A binder for this site has to satisfy two kinds of chemistry at once. The target, a Fis family transcriptional regulator from Pseudomonadaceae (possibly just one domain of it), presents a strand whose backbone can form hydrogen bonds, beside a helix that mixes greasy side chains with charged ones. The problem is to cover the nonpolar surface without stranding polar groups that would otherwise be in water.

Target sequence: MLLTKRDQARIERRLVVTLTEACETAKAEIVGFVWLTHEVDYTAFPASLRVTWVFDTLANKRQALAVGQAERMVELTAVALSEADILVSPVSAHVQFDTEEQYQRAHAGNGQQRLARQRSTRD

Starting binder: MSSRSGRVTYQHVIVNPREDAPAARAAVAQFRREAAAQGLPAPDLGRSDDDDIEFELLERDEDGLALYRYEHDGEEWLNLAVRRAQ

The two are predicted to dock like this:
Amino acid sequence: MLLTKRDQARIERRLVVTLTEACETAKAEIVGFVWLTHEVDYTAFPASLRVTWVFDTLANKRQALAVGQAERMVELTAVALSEADILVSPVSAHVQFDTEEQYQRAHAGNGQQRLARQRSTRD
Amino acid sequence: MSSRSGRVTYQHVIVNPREDAPAARAAVAQFRREAAAQGLPAPDLGRSDDDDIEFELLERDEDGLALYRYEHDGEEWLNLAVRRAQ
Repeated sequence: MLLTKRDQARIERRLVVTLTEACETAKAEIVGFVWLTHEVDYTAFPASLRVTWVFDTLANKRQALAVGQAERMVELTAVALSEADILVSPVSAHVQFDTEEQYQRAHAGNGQQRLARQRSTRD
Repeated sequence: MSSRSGRVTYQHVIVNPREDAPAARAAVAQFRREAAAQGLPAPDLGRSDDDDIEFELLERDEDGLALYRYEHDGEEWLNLAVRRAQ
């Protein structure tokens, strides 16, 4: 699919709004959830879309996943994408879960010198 | 290294600064470091006739980061917008 710059801008604005609604709902329900990010490569849209739900600590992420809240977050993502007229299947393949420390490392490139924040141990 | 070709990824971070001020501050600081390394122009949420949402630009640098403020359901939110070369 070829998207114009106007189409990309409209999609970006709409996604911010619908995912903000998802964040608002999730913050009322899910302990430790703190923020959300999404990424798109518009030359491969919508297949490239990724939504990442970020927790404060590994312990809170693990607890949420253990009690089945991943399915709730996938559902909230699916609603947000549907409201933005974005169809992907399965939605779970477009959803990721992270913690603040691991997210920073994955996106920082070589910014690891400032690893002063406590790292949660993984299992 | 500046981009010459290849894929550009558009990323948005959504955070509520009232409830998550430390996380919002940390996320902005991290993205400022990443944007400075990339040298790409920031995405522009701008205005649109298709909706009534006003994204207020708080900060933009020349290196591919823009910080917006907006309102949703009576609450203030921040959106950090980043364009990255792949």

All structures and outcomes here are computed rather than measured, so they may be mistaken. Each variant is compared with the parent, the best design so far, and mutations always refer to the binder.

## Variant 1: positions 14, 16 and 19

The mutations are Ile14 to Leu, Asn16 to Gly and Glu19 to Tyr. Ile14 pairs its backbone with target Leu36 and packs against target Val16, Leu19, Thr20 and Cys23. Asn16 grazes target Lys27, and Glu19 rests against it.

The modelled interaction gets much weaker. The binder shifts, Leu14 holds no steady contact, and Gly16 and Tyr19 only brush the target. Leucine branches differently from isoleucine and may fit poorly here, though the other mutations could share the blame.

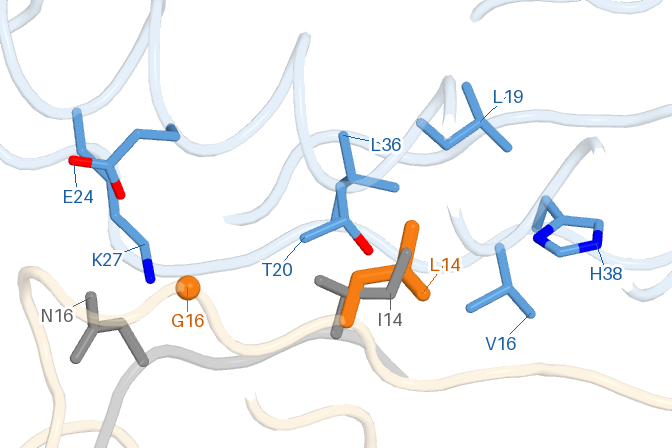
Ile14 to Leu and Asn16 to Gly, with old side chains gray, new ones orange and target residues blue, including Val16, Leu19, Thr20 and Lys27. Only one of the repeated predictions is pictured each time, with dashes for its possible hydrogen bonds; a bond that most other predictions lack is treated as absent in the text.

## Variant 2: positions 11, 14 and 45

This variant combines Gln11 to Phe, Ile14 to Ala and Leu45 to Ala. Gln11 hydrogen-bonds to target Thr37 and Glu39, Ile14 bridges the target's strand and helix, and Leu45 lies against target Glu12 and Arg13.

It is far less likely to bind, by the model, and has no reliable placement. Losing a polar partner and two nonpolar side chains together probably removes too much.

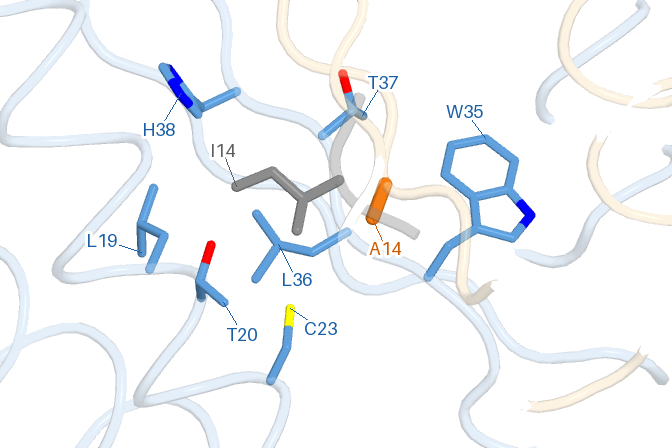
Ile14 to Ala, overlaid on the parent's pose near target Leu19, Thr20, Cys23 and Leu36.

## Variant 3: position 30

Gln30 to His alters a helix residue that just reaches target Tyr103 and His107.

The mutation is predicted to destabilize the complex greatly. His30 packs against target Trp35 and Tyr103, but the binder moves and loses hydrogen bonds to target Glu12 and Arg13. The ring may win its local contacts at the expense of the wider fit.

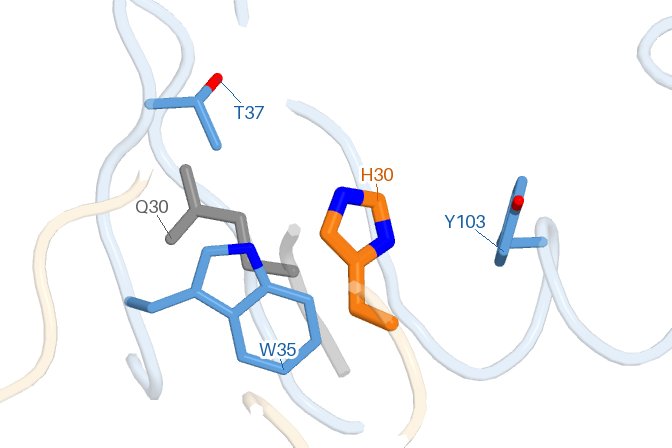
Gln30 to His near target Trp35, Thr37 and Tyr103, with the parent overlaid on the new pose.

## Variant 4: positions 12, 23 and 27

Here the mutations are His12 to Asn, Ala23 to Arg and Ala27 to Leu. His12 pairs with target His38 and touches target Glu12 and Val16. Ala23 barely reaches target Val34, Trp35 and Glu100, while Ala27 has no steady partner.

The modelled interaction gets stronger, and this variant becomes the parent. Asn12 preserves the strand pairing. Arg23 lies along target Val34 and Trp35 and forms a salt bridge with target Glu100, and Leu27 also covers Trp35. The longer side chains plausibly fill space that alanine leaves empty, but no mutation can be credited individually.

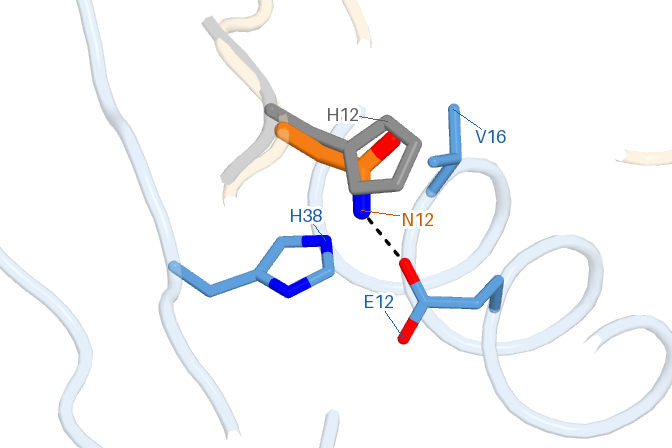
His12 to Asn beside target Glu12, Val16 and His38.

## Variant 5: positions 20, 34 and 79

Asp20 to Phe, Glu34 to Asn and Asn79 to Phe come together. In this parent Asp20 has no steady contact, Glu34 hydrogen-bonds to target Tyr103, and Asn79 touches target Val16.

By the model, binding becomes much less likely. Phe79 still touches target Val16, while Phe20 and Asn34 find no lasting partner. The lost hydrogen bond may matter, as may placing bulky rings where small polar groups sat.

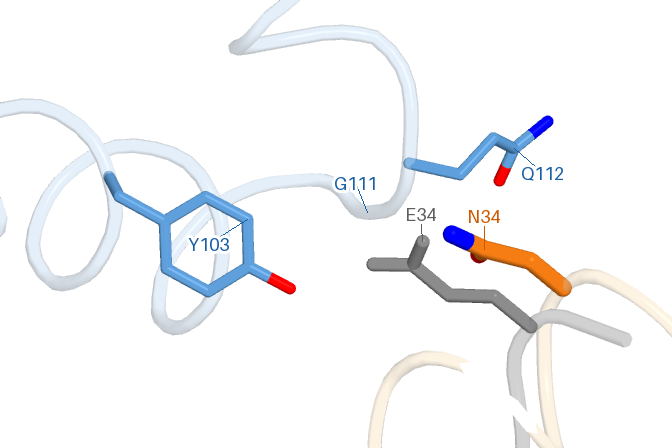
Glu34 to Asn near target Tyr103, Gly111 and Gln112.

## Variant 6: position 72

His72 to Glu replaces a residue that packs against target Thr20 and Glu21 and hydrogen-bonds to the latter.

A large destabilization of the complex is predicted, with no dependable pose. The likely cause is repulsion, since the new carboxylate would face target Glu21, with Glu24 nearby.

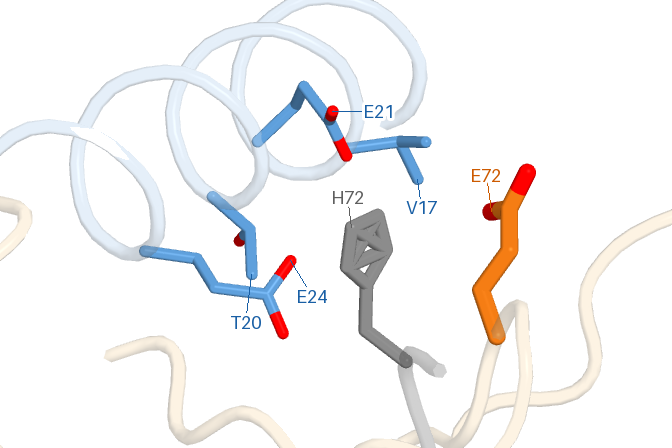
His72 to Glu, overlaid on the parent's pose near target Thr20, Glu21 and Glu24.

## Variant 7: position 55

Phe55 to Leu changes a loop residue lying against target Arg13, Val16 and Val17.

This mutation is predicted to stabilize the complex and is carried forward into a new parent. Leu55 keeps the contacts with target Arg13 and Val16, while binder Tyr70 now reaches target Val17, though it loses a hydrogen bond to target Thr20. A smaller nonpolar side chain may let its neighbours settle more comfortably against the helix.

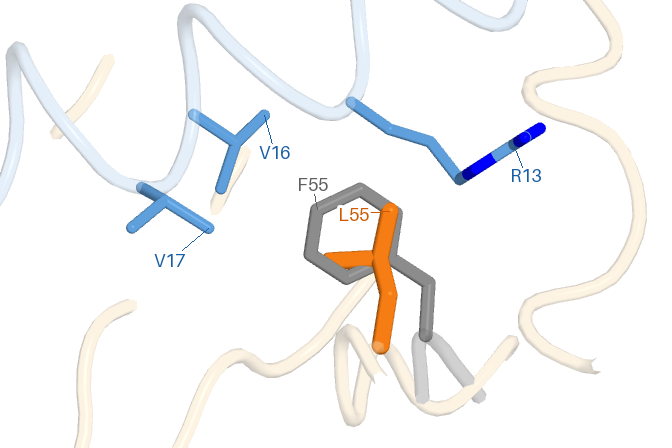
Phe55 to Leu against target Arg13, Val16 and Val17.

## Variant 8: positions 15, 25 and 35

The mutations are Val15 to Met, Arg25 to Glu and Ala35 to Leu. Only Val15 has a steady partner, target Trp35.

The modelled interaction is essentially unchanged, so the parent stays. Met15 also packs on target Trp35, and the other two remain out of contact. Methionine apparently supplies the same nonpolar cover as valine.

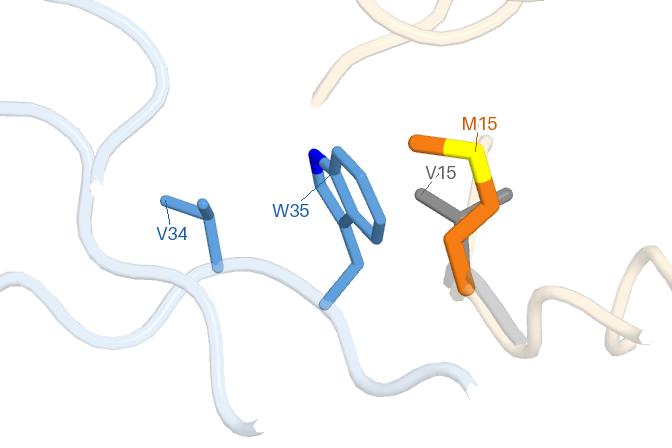
Val15 to Met beside target Val34 and Trp35.

## Variant 9: positions 30, 73 and 79

This variant carries Gln30 to Leu, Asp73 to Arg and Asn79 to Thr. Gln30 skims target Tyr103 and His107, Asp73 has no steady contact, and Asn79 touches target Val16.

It is about as likely to bind as the parent, by the model, and is not kept. Arg73 forms salt bridges with target Glu21 and Glu24, Thr79 keeps target Val16, and Leu30 stays peripheral. Exposed salt bridges often add little, because water already satisfies both charges.

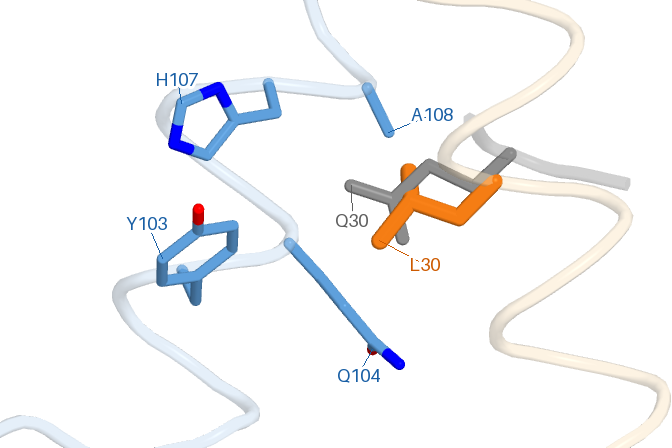
Gln30 to Leu near target Tyr103, Gln104, His107 and Ala108.

## Variant 10: positions 3, 73 and 79

Ser3 to Ala now accompanies Asp73 to Arg and Asn79 to Thr. Neither Ser3 nor Asp73 steadily touches the target, and Asn79 meets target Val16.

Predicted stability holds level, and the parent remains. Ala3 makes no contact, Thr79 retains its partner, and Arg73 again bridges target Glu21 and Glu24. The repeat suggests that these salt bridges bring little net gain, at least alongside Thr79.

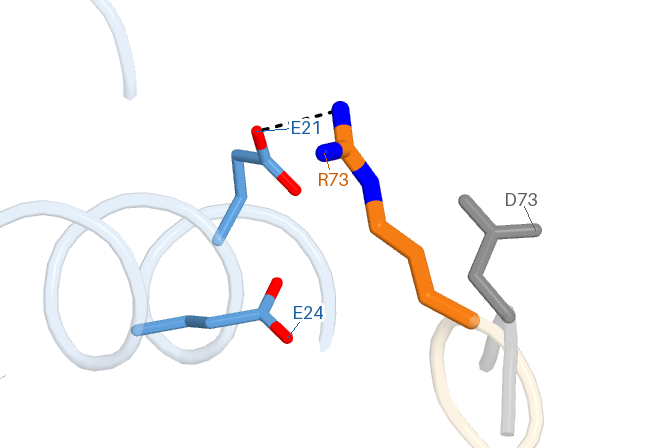
Asp73 to Arg beside target Glu21 and Glu24.

## Variant 11: positions 14, 19 and 51

The mutations are Ile14 to Arg, Glu19 to Arg and Asp51 to Glu. Ile14 packs against target Leu19 and Cys23, Glu19 forms a salt bridge with target Lys27, and Asp51 forms one with target Arg13.

Binding is far less likely, by the model, and no trustworthy pose emerges. Arg14 would push a charge into a nonpolar patch, and Arg19 would confront a lysine. Either could be enough.

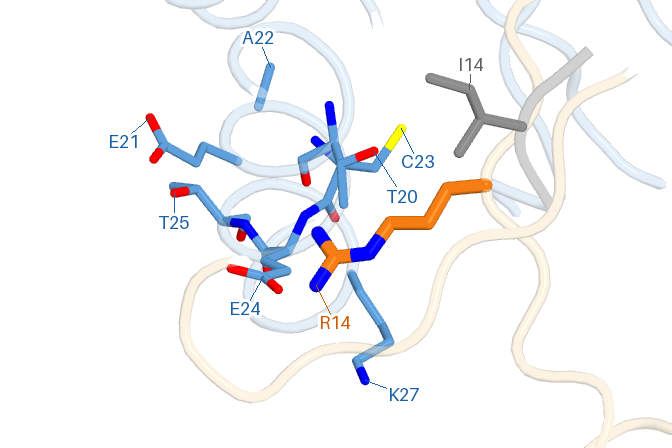
Ile14 to Arg, overlaid on the parent's pose near target Thr20, Cys23, Glu24 and Lys27.

## Variant 12: positions 14, 27 and 45

Ile14 to Ala joins Leu27 to Met and Leu45 to Gly. The original residues cover target Leu19 and Cys23, Trp35, and Glu12, respectively, and the Leu45 backbone hydrogen-bonds to target Arg13.

The modelled interaction gets much weaker, leaving the binder's position uncertain. As in variant 2, positions 14 and 45 shrink together, so lost packing is a reasonable explanation, but their contributions cannot be separated.

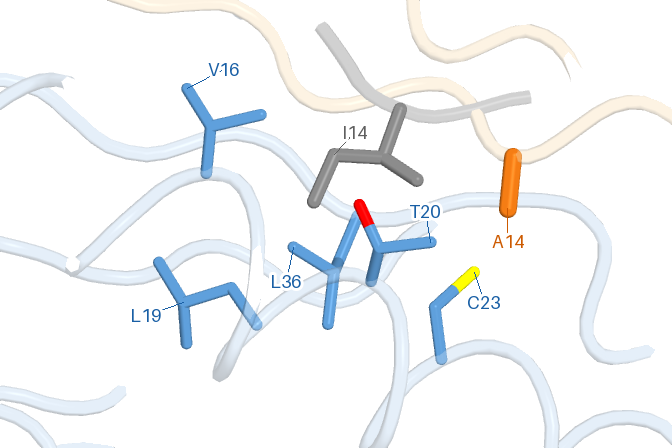
Ile14 to Ala near target Val16, Leu19, Thr20, Cys23 and Leu36.

## Variant 13: positions 10, 70 and 75

Here the mutations are Tyr10 to Leu, Tyr70 to Ser and Glu75 to Lys. Tyr10 touches target Glu12, His38, Val40 and Tyr42, Tyr70 covers target Val16, Val17 and Thr20, and Glu75 grazes target Glu24 and Lys27.

The predicted stability of the complex hardly moves, and the parent is retained. Leu10 keeps target Glu12 and the backbone pairing with target Val40, Ser70 barely reaches the helix, and Lys75 meets target Glu24. The rings may be dispensable, or new contacts may offset their loss.

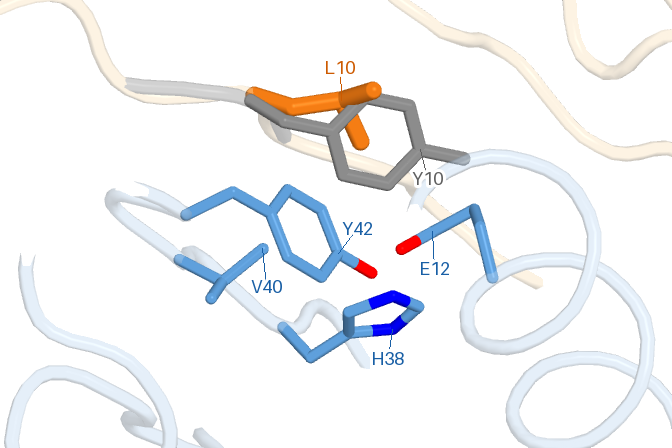
Tyr10 to Leu near target Glu12, His38, Val40 and Tyr42.

## Variant 14: position 34

Glu34 to Met changes a residue that, in the current parent, only brushes target Tyr103 and His107.

The complex is predicted to be strongly destabilized. Met34 has no steady contact, and the binder shifts, with its Thr9 leaving target Val40 and Asp41. Variant 5 also removes this glutamate, so its charge may help position the binder, although such light contacts hardly explain the drop.

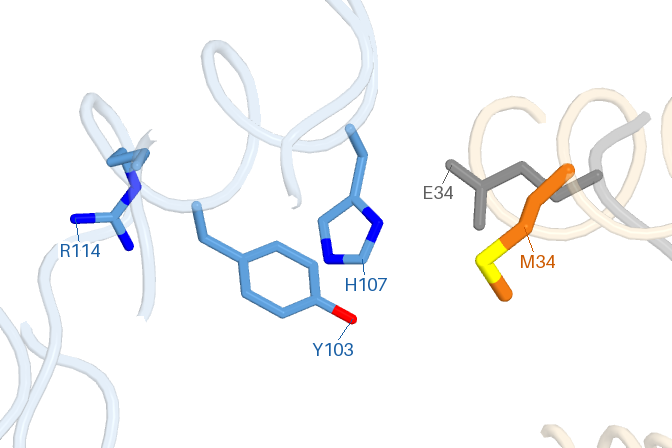
Glu34 to Met near target Tyr103, His107 and Arg114.

## Variant 15: position 8

Val8 to Asn affects the binder's first strand, where valine lightly touches target Val40 and Asp41.

The modelled interaction gets far weaker. Asn8 grazes the same residues and target Tyr42, so the contacts offer no explanation. Asparagine favors strands less than valine does, which might loosen the pairing nearby.

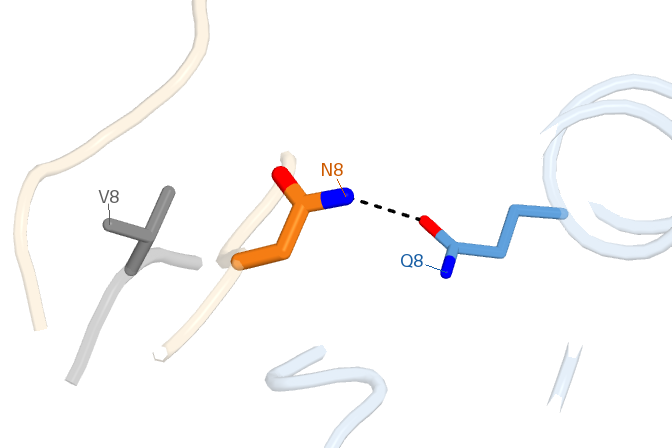
Val8 to Asn with target Gln8, the parent overlaid on the new pose.

## Variant 16: positions 11, 13 and 23

The mutations are Gln11 to Tyr, Val13 to Ile and Arg23 to Phe. Gln11 hydrogen-bonds to target Thr37 and Glu39, Val13 and Arg23 both touch target Trp35, and Arg23 pairs with target Glu100.

This variant is much less likely to bind, by the model. Ile13 keeps its contact, but Tyr11 loses the hydrogen bonds, and Phe23 leaves target Trp35 to rest on Glu100 and Gln104 without a salt bridge. The rings probably cannot replace those polar interactions.

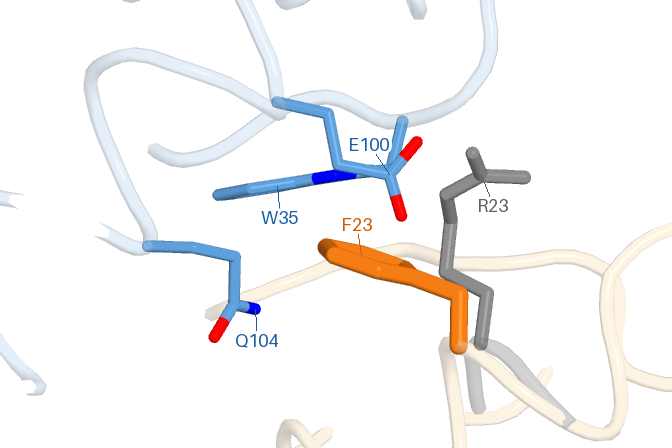
Arg23 to Phe near target Trp35, Glu100 and Gln104, with the parent overlaid on the new pose.

## Variant 17: positions 13, 30 and 84

Val13 to Glu comes with Gln30 to Asn and Arg84 to Glu. Val13 packs on target Trp35, Gln30 skims target Tyr103 and His107, and Arg84 has no steady contact.

The mutations are predicted to destabilize the complex severely, and no clear pose remains. A carboxylate against the tryptophan is the leading suspect, though it is not tested alone.

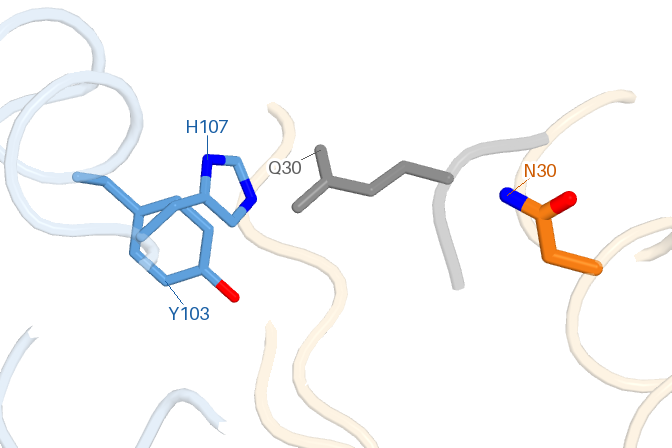
Gln30 to Asn, overlaid on the parent's pose near target Tyr103 and His107.

## Variant 18: position 30

Gln30 to Leu now appears by itself, replacing the glutamine that skims target Tyr103 and His107.

The modelled interaction stays about the same, as the parent does. Leu30 packs on both target residues, yet that brings no benefit. This edge seems to accept leucine more readily than the histidine ring of variant 3.

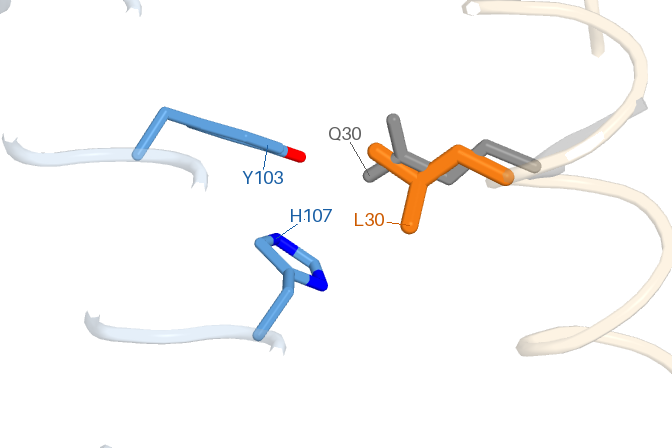
Gln30 to Leu against target Tyr103 and His107.

## Variant 19: position 15

Val15 to Ile enlarges a side chain resting on target Trp35.

Binding is about equally likely, by the model, and the mutation is not adopted. Ile15 keeps the contact, as methionine does, suggesting that valine already provides enough cover.

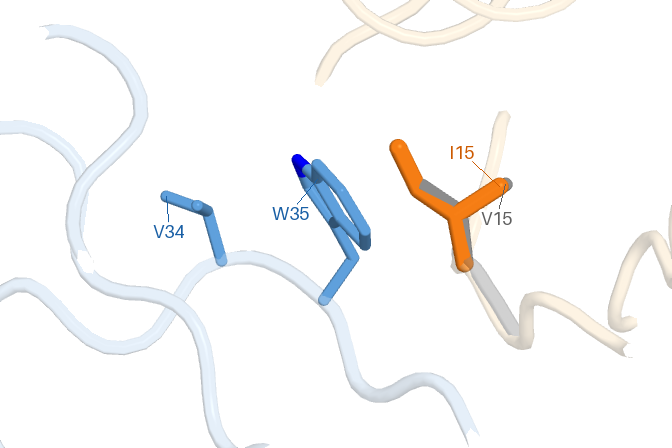
Val15 to Ile beside target Val34 and Trp35.

## What the target wants

The best design is variant 7, carrying His12 to Asn, Ala23 to Arg, Ala27 to Leu and Phe55 to Leu. Its modelled interaction is much stronger than that of the start, and its interface is confidently predicted.

Final binder: MSSRSGRVTYQNVIVNPREDAPRARALVAQFRREAAAQGLPAPDLGRSDDDDIELELLERDEDGLALYRYEHDGEEWLNLAVRRAQ

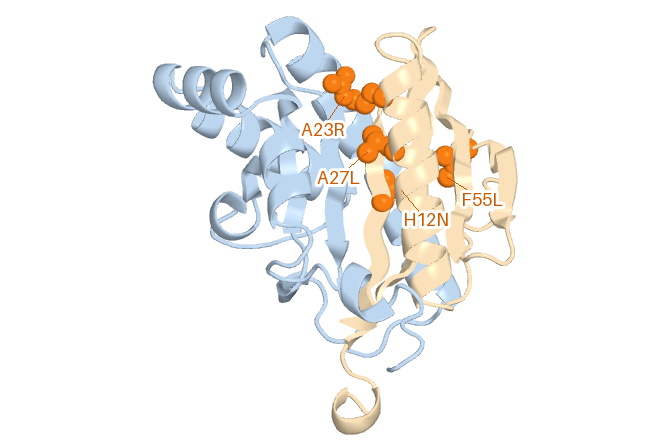
The final complex, with the target pale blue, the binder pale orange and side chains that differ from the start as orange spheres.

The predictions favor a binder strand whose positions 10, 12 and 14 pair with the backbone of target Val40, His38 and Leu36. Along it, they favor polar Gln11 facing target Thr37 and Glu39, and nonpolar Ile14 against target Leu19 and Cys23. Target Trp35 suits nonpolar cover from binder positions 13, 15 and 27, with Arg23 reaching across to target Glu100. On the target helix, leucine is preferred to phenylalanine at binder position 55, while binder Leu45 and Trp77 supply packing, and binder Asp51 and Glu19 match target Arg13 and Lys27. Much of this rests on contacts or combined mutations, so individual roles remain tentative.

The predictions argue against Glu72 facing the target's acidic patch, and against Asn8, His30 and Met34, each costly alone despite the light contacts of the residue it replaces. Less directly, they disfavor shrinking Ile14 and Leu45, putting charges at positions 13 or 14, and swapping Gln11 and Arg23 for aromatic rings.